Design review: a minibinder for an ABM domain-containing protein

The target was an ABM domain-containing protein from Alphaproteobacteria, possibly one domain of a longer chain.

Target sequence: MQPDDDRGPVLIEIEYRVEPARLAEFVSALRRFKSVRQRDGAIRWDVWEDVAEPGRVVETFVVESWVEHQRQHARVTRADQLDQETLHTFQLGGRPPVVRHLLRPS

Starting binder sequence: SSAAQKAQNAKYHKILMGILIFMRDNLDKVEKSKEAKKGILKKLRPIVKAQGDKEADKMYKELEKEVAKGEHLEELFFSIVMNIVKIAQGVQ

Backbone model:
């Protein structure tokens, strides 16, 4: 998100596609990363499974300000980076997870 | 992709994940131990070779030389390994 750094709150949705047999392992790794999101200003963090598409997992959270979120994210640790890369190894198709940034309508 | 290629990609994914988890769970040991770094490089080598990416190969070879010298690498080791992993993921 770039056009209005002061805009918020922002709902962040991250879609992952993982092997259904590895879902529990993936969710464990994702829950470990929750604390990194919360340190970066995330609230209302949750994880969801698609009832119709096994292996489709959505992580959601809200940040109140994009600028503050980016400022806090600059403090990412080595451990956080390794945790994030571990999450990405579960992603099928060799593509990054799909990220959406959503605002309330004005 | 063929069954043989699919099996090989799954093998490399498992190795990559194992490397990342090992480094995550053993940060101090990896930072301080030449042997731990060499073990990581040994596991990473077949993936780098299969990738065939010239930049990844160059990074691997330089990192291998620096680890062999026993010099204090601090954050450099982790940074280079993660860059190699990112390149390897883009092909798998």
């Amino acid at each position: 998100m770039q056009p209005d750094d002061d805009r918020g709150p922002v709902l962040i949705e991250i879609e992952y596609r993982v092997e259904p047999a590895r879902l529990a392992e993936f969710v464990s790794a994702l829950r470990r990363f929750k604390s990194v999101r919360q340190r970066d200003g995330a609230i209302r963090w949750d994880v969801w499974e698609d009832v119709a598409e096994p292996g489709r997992v959505v992580e959601t959270f809200v940040v109140e300000s994009w600028v503050e979120h980016q400022r806090q994210h600059a403090r990412v640790t080595r451990a956080d980076q390794l945790d994030q890369e571990t999450l990405h190894t579960f992603q099928l198709g060799g593509r990054p997870p799909v990220v959406r940034h959503l605002l309330r309508p004005s | 992709s063929s069954a043989a290629q699919k099996a090989q990609n799954a093998k490399y994914h498992k190795i990559l994940m194992g490397i990342l988890i090992f480094m995550r769970d053993n940060l101090d040991k990896v930072e301080k131990s030449k042997e731990a770094k060499k073990g990581i490089l040994k596991k990473l080598r077949p993936i780098v070779k299969a990738q065939g990416d010239k930049e990844a190969d160059k990074m691997y070879k330089e990192l291998e030389k620096e680890v062999a010298k026993g010099e204090h690498l601090e954050e450099l080791f982790f940074s280079i390994v993660m860059n190699i992993v990112k390149i390897a993921q883009g092909v798998q």

All structures and effects described here were computed, and none has been confirmed by experiment.

Candidate 1. With A10→E and Q92→N introduced into the starting binder, predicted affinity rose. A10, in helix 1, had made no consistent contact, whereas glutamate formed a salt bridge with target R22. The loop residue N92 only grazed target G93 and G94. Binder H13 also gained packing against target R22 and F90, and binder Q89 a hydrogen bond to the backbone of target E85. The new charge pair was the likeliest contributor, although it was not tested alone. This became the working design.

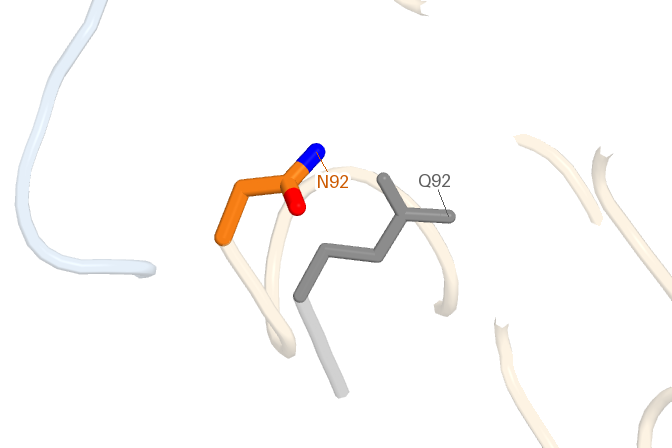
Q92→N, with the old side chain gray and the new one orange; target residues, blue in the close-ups, are too distant to appear here. These views use one predicted model apiece and draw its polar contacts as dashes; some don't hold up in repeat predictions, and the text doesn't count them.

Candidate 2. E10→K, E75→G and M82→L, set against the working design, gave weaker predicted binding and no reliable placement on the target. E10 and helix 4's E75 had formed salt bridges with target R22 and R78, while M82 had rested against target L82 and E85. Lysine would repel R22, and glycine both removes a charge and tends to loosen a helix. Either could explain the loss, and all three substitutions were dropped.

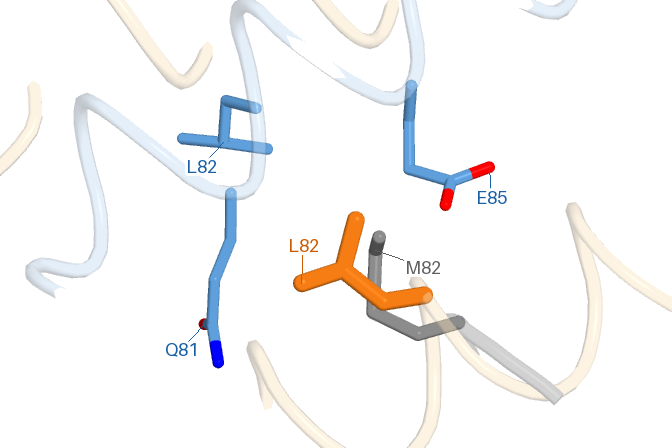
M82→L with target Q81, L82 and E85.

Candidate 3. When M17→F and M23→Q were introduced, the prediction was much looser binding, with no dependable pose. In helix 1, M17 had packed against target T86 and F90, and M23 against target L82. A rigid ring may not have fitted where flexible methionine had, and polar glutamine is a poor partner for leucine. Neither was kept.

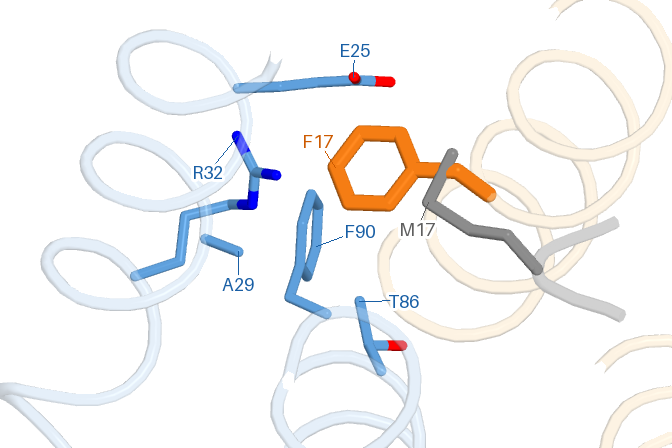
M17→F with target E25, A29, R32, T86 and F90.

Candidate 4. The variant carrying H13→E and L20→S had sharply lower predicted affinity than the working design and could not be placed with confidence. H13 had lain against target R22, T89 and F90, and L20 against target E85. Glutamate might have paired with R22, but it lacks histidine's flat ring, and serine has little of leucine's reach. The pair probably stripped too much packing from helix 1, and it was discarded.

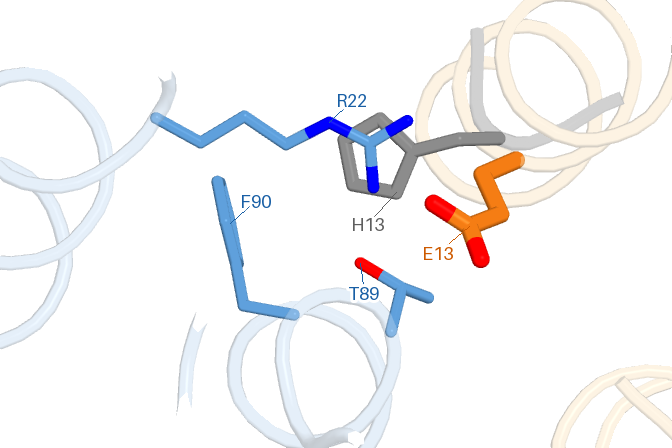
H13→E with target R22, T89 and F90.

Candidate 5. Between the working design and a variant with L20→F, R24→K and E31→Y, the predicted advantage went to the working design. L20 had packed against target E85, and E31 had only brushed target R78. R24 had touched target A79 and L82 and formed a salt bridge with D83. Lysine preserved that charge, so the two added rings seemed likelier causes, but the variant's pose was too uncertain to tell. It was set aside.

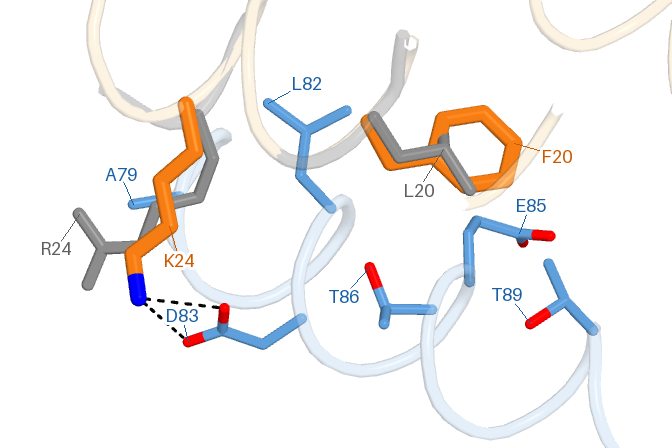
R24→K and L20→F with target A79, L82, D83, E85, T86 and T89.

Candidate 6. With E10→R and L20→F introduced, predicted affinity fell steeply, and no reliable pose emerged. Arginine replaced the salt bridge to target R22 with a like charge, while phenylalanine again enlarged the side chain beside target E85. Together with candidate 2, this suggested that position 10 disfavored positive charge, though neither reversal was made alone. The working design stood.

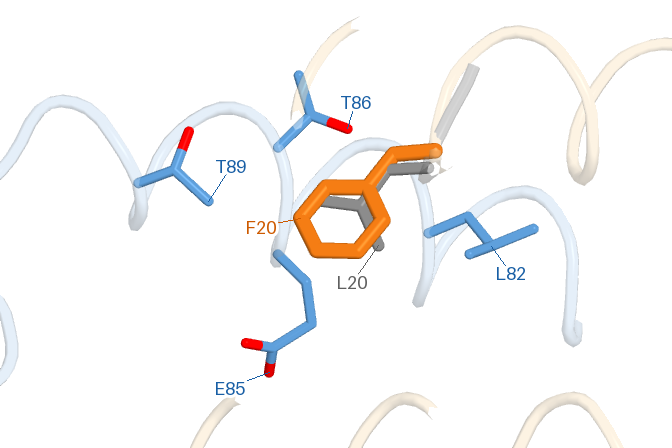
L20→F with target L82, E85, T86 and T89.

Candidate 7. M17→L, compared with the working design, came out about equivalent in predicted binding. Methionine had packed against target T86 and F90, whereas leucine made only glancing contact with target E25, T86 and T89. The position seemed to tolerate a shorter aliphatic side chain despite the lighter contact. M17 was retained.

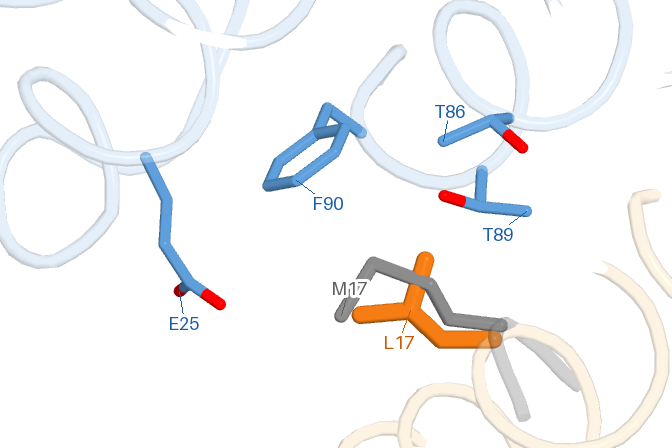
M17→L with target E25, T86, T89 and F90.

Candidate 8. Introducing K14→N, R24→K and K37→Q led to tighter predicted binding. K14 had had no regular partner, but asparagine hydrogen-bonded to target R22, and the change removed a positive charge near that arginine. K24 lost arginine's contact with target A79 but kept the packing on L82 and the salt bridge with D83. Position 37, in helix 2, made no lasting contact before or after. N14 offered the most visible explanation, though it was not isolated. All three entered the working design.

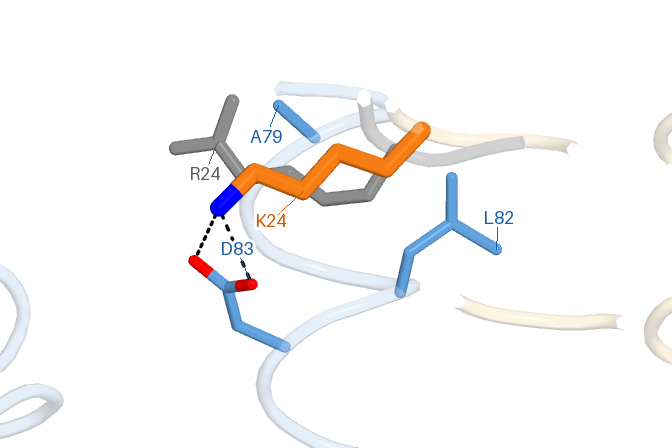
R24→K with target A79, L82 and D83.

Candidate 9. M17→L on the updated binder gave a predicted affinity that roughly matched the working design. Leucine packed against target T86 and F90 but lost methionine's contact with T89. The two similarly sized hydrophobic residues again appeared interchangeable, and M17 stayed.

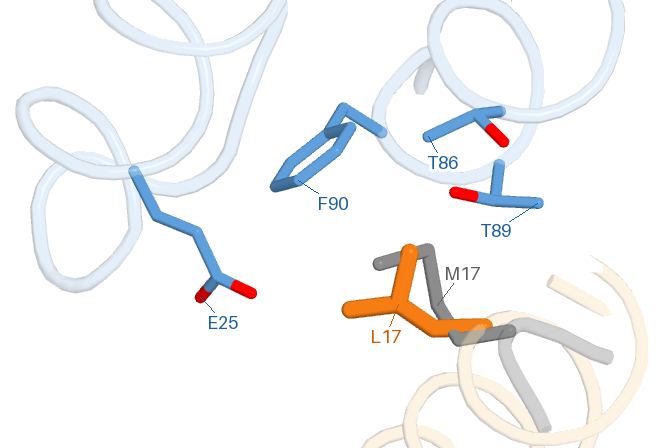
M17→L with target E25, T86, T89 and F90.

Candidate 10. M23→F and Q89→W versus the working design ended in a large predicted advantage for the working design. M23 had touched target L82. Q89, in helix 4, had packed against target H88 and hydrogen-bonded to the backbone of target E85. Tryptophan would be unlikely to reproduce that bond, and either ring could have crowded the interface, but there was no trustworthy pose to inspect. Both were dropped.

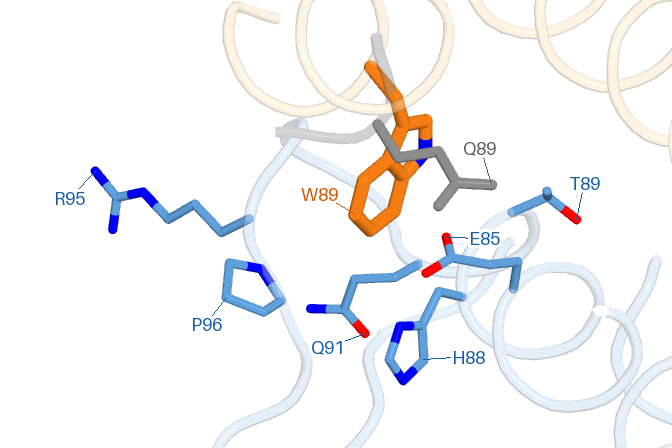
Q89→W with target E85, H88, T89, Q91, R95 and P96.

Candidate 11. With L20→Y and E75→K introduced, predicted affinity dropped far, and the binder found no dependable placement. L20 had packed against target E85 and T86, while E75 had held target R78 through a salt bridge and a backbone hydrogen bond. Extra bulk at position 20 and a positive charge facing R78 were both plausible causes. Neither substitution was carried forward.

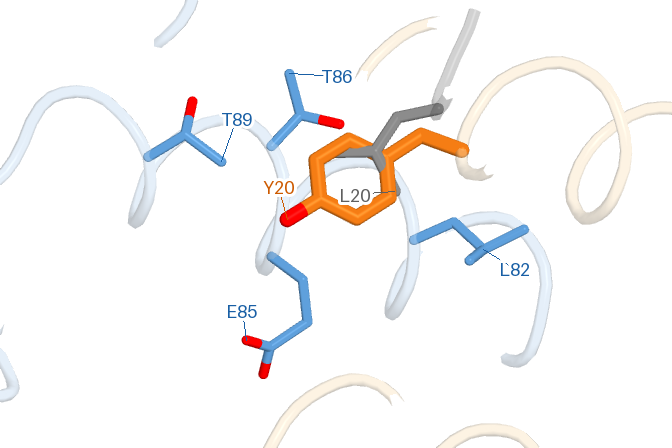
L20→Y with target L82, E85, T86 and T89.

Candidate 12. M17→L with E74→R, measured only by prediction against the working design, bound better. L17 kept methionine's packing on target T89 and F90 but not T86. E74, in helix 4, had grazed target R78, and R74 had no consistent contact. Binder E75 lost its salt bridge with R78, while binder E31 gained packing there and binder Q89 hydrogen-bonded to target T89. Since M17→L alone had been neutral, the gain pointed to E74→R or the combination, though the contacts did not clearly explain it. Both joined the working design.

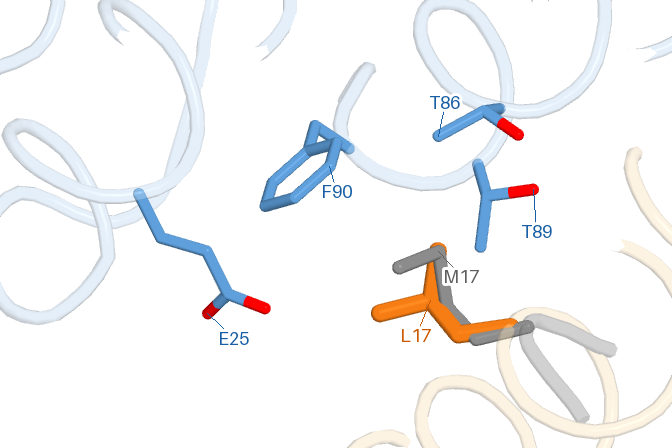
M17→L with target E25, T86, T89 and F90.

Candidate 13. When N83→F was introduced, the prediction was tighter binding. Neither side chain at this helix 4 position made steady contact with the target, so the effect was presumably indirect, perhaps through the binder's own packing. Binder H13 gained a hydrogen bond to target T89, and R74 a backbone hydrogen bond to target R78, despite bringing like charges close. Binder L20, M23 and E31 lost packing on target E85, L82 and R78, respectively. F83 was adopted into the working design.

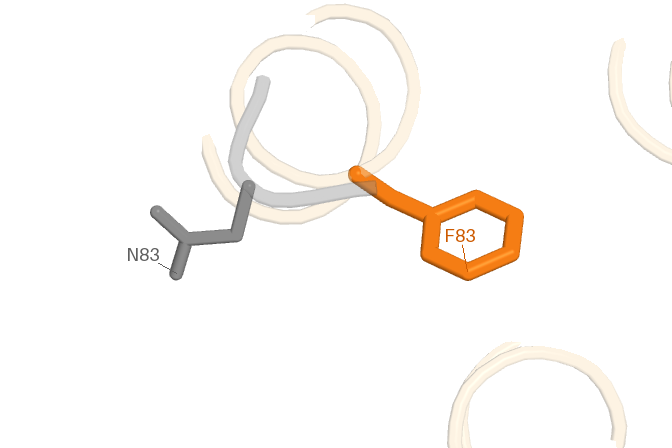
N83→F, with no target residue near enough to be drawn.

Candidate 14. The variant with K24→E, L27→F and F78→Y showed greatly decreased predicted affinity relative to the working design, and no reliable pose. Glutamate put a negative charge where K24 had paired with target D83. L27 had packed against target R78 and A79, and binder F78 against target R78, Q81 and L82. Repulsion was the simplest explanation, but added bulk or a hydroxyl in that packed patch could also have mattered. All three were discarded.

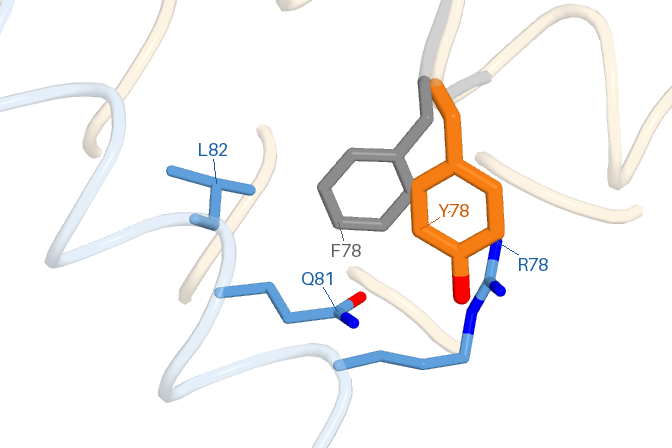
F78→Y with target R78, Q81 and L82.

Candidate 15. K24→R and M82→K versus the working design was roughly a tie in predicted binding. R24 kept the salt bridge with target D83 and added contact with A79. K82 exchanged methionine's packing on target E85 for a salt bridge. Binder L17 gained contact with target T89, while H13 lost its hydrogen bond there. An exposed charge pair may have been worth little more than the packing it replaced. The working design was unchanged.

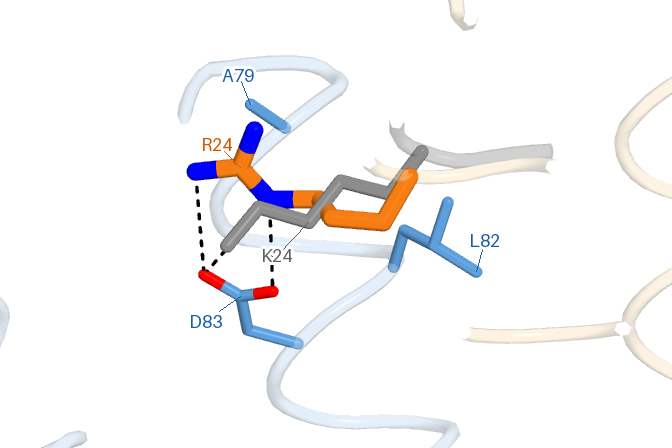
K24→R with target A79, L82 and D83.

Candidate 16. With L20→F, R74→E and N92→I introduced, predicted affinity fell. F20 extended leucine's contacts with target L82 and T86 to E85 and T89, so the ring could be accommodated. E74 lost the packing and backbone hydrogen bond that arginine had made with target R78. I92 gained packing on target F90 but gave up asparagine's hydrogen bond to the backbone of T89. Those lost bonds may have outweighed the wider packing. None of the three was kept.

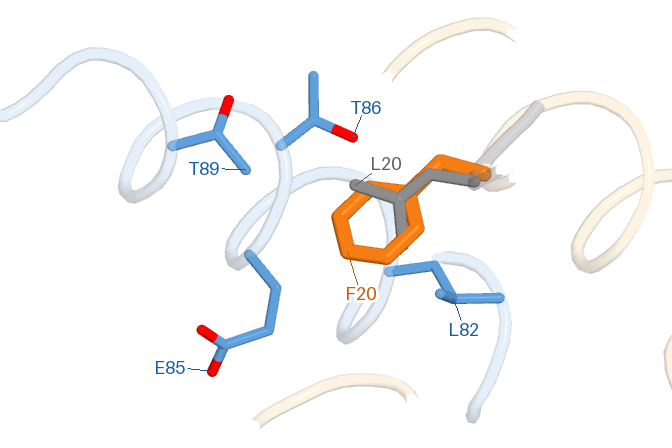
L20→F with target L82, E85, T86 and T89.

The best design was candidate 13, which carried A10→E, K14→N, M17→L, R24→K, K37→Q, E74→R, N83→F and Q92→N. It had a confidently modelled interface and was predicted to bind far better than the starting design.

Final binder sequence: SSAAQKAQNEKYHNILLGILIFMKDNLDKVEKSKEAQKGILKKLRPIVKAQGDKEADKMYKELEKEVAKGEHLRELFFSIVMFIVKIAQGVN

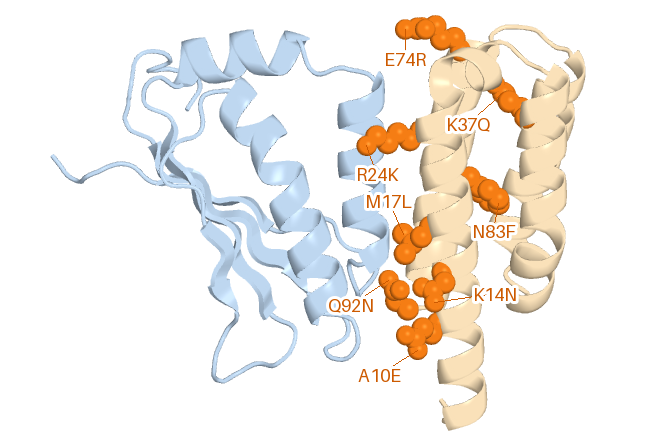
The final complex, with the target pale blue, the binder pale orange and side chains that differ from the start as orange spheres.

The predictions favored a binder that laid helices 1 and 4 along the target from R78 to F90, with polar partners at either end. Around target R22, they favored an acid at binder position 10, histidine at 13 and a neutral hydrogen-bonding residue at 14. Target D83 was suited by lysine or arginine at 24. Aliphatic side chains at 17, 20 and 27, together with binder F78, covered the patch formed by target A79, L82, T86 and F90. In the final model, binder K6 and E31 paired with target E19 and R78, and Q89 and N92 hydrogen-bonded to the target backbone. R74 and F83 were also favored, for less evident reasons.

The predictions argued against positive charge at 10 or 75, negative charge at 24, small or polar replacements for the packing residues at 20 and 23, and new aromatic rings at 17, 20, 23, 27 or 89. Each of these was tried only alongside other substitutions, so the cautions apply more firmly to the combinations than to any single position.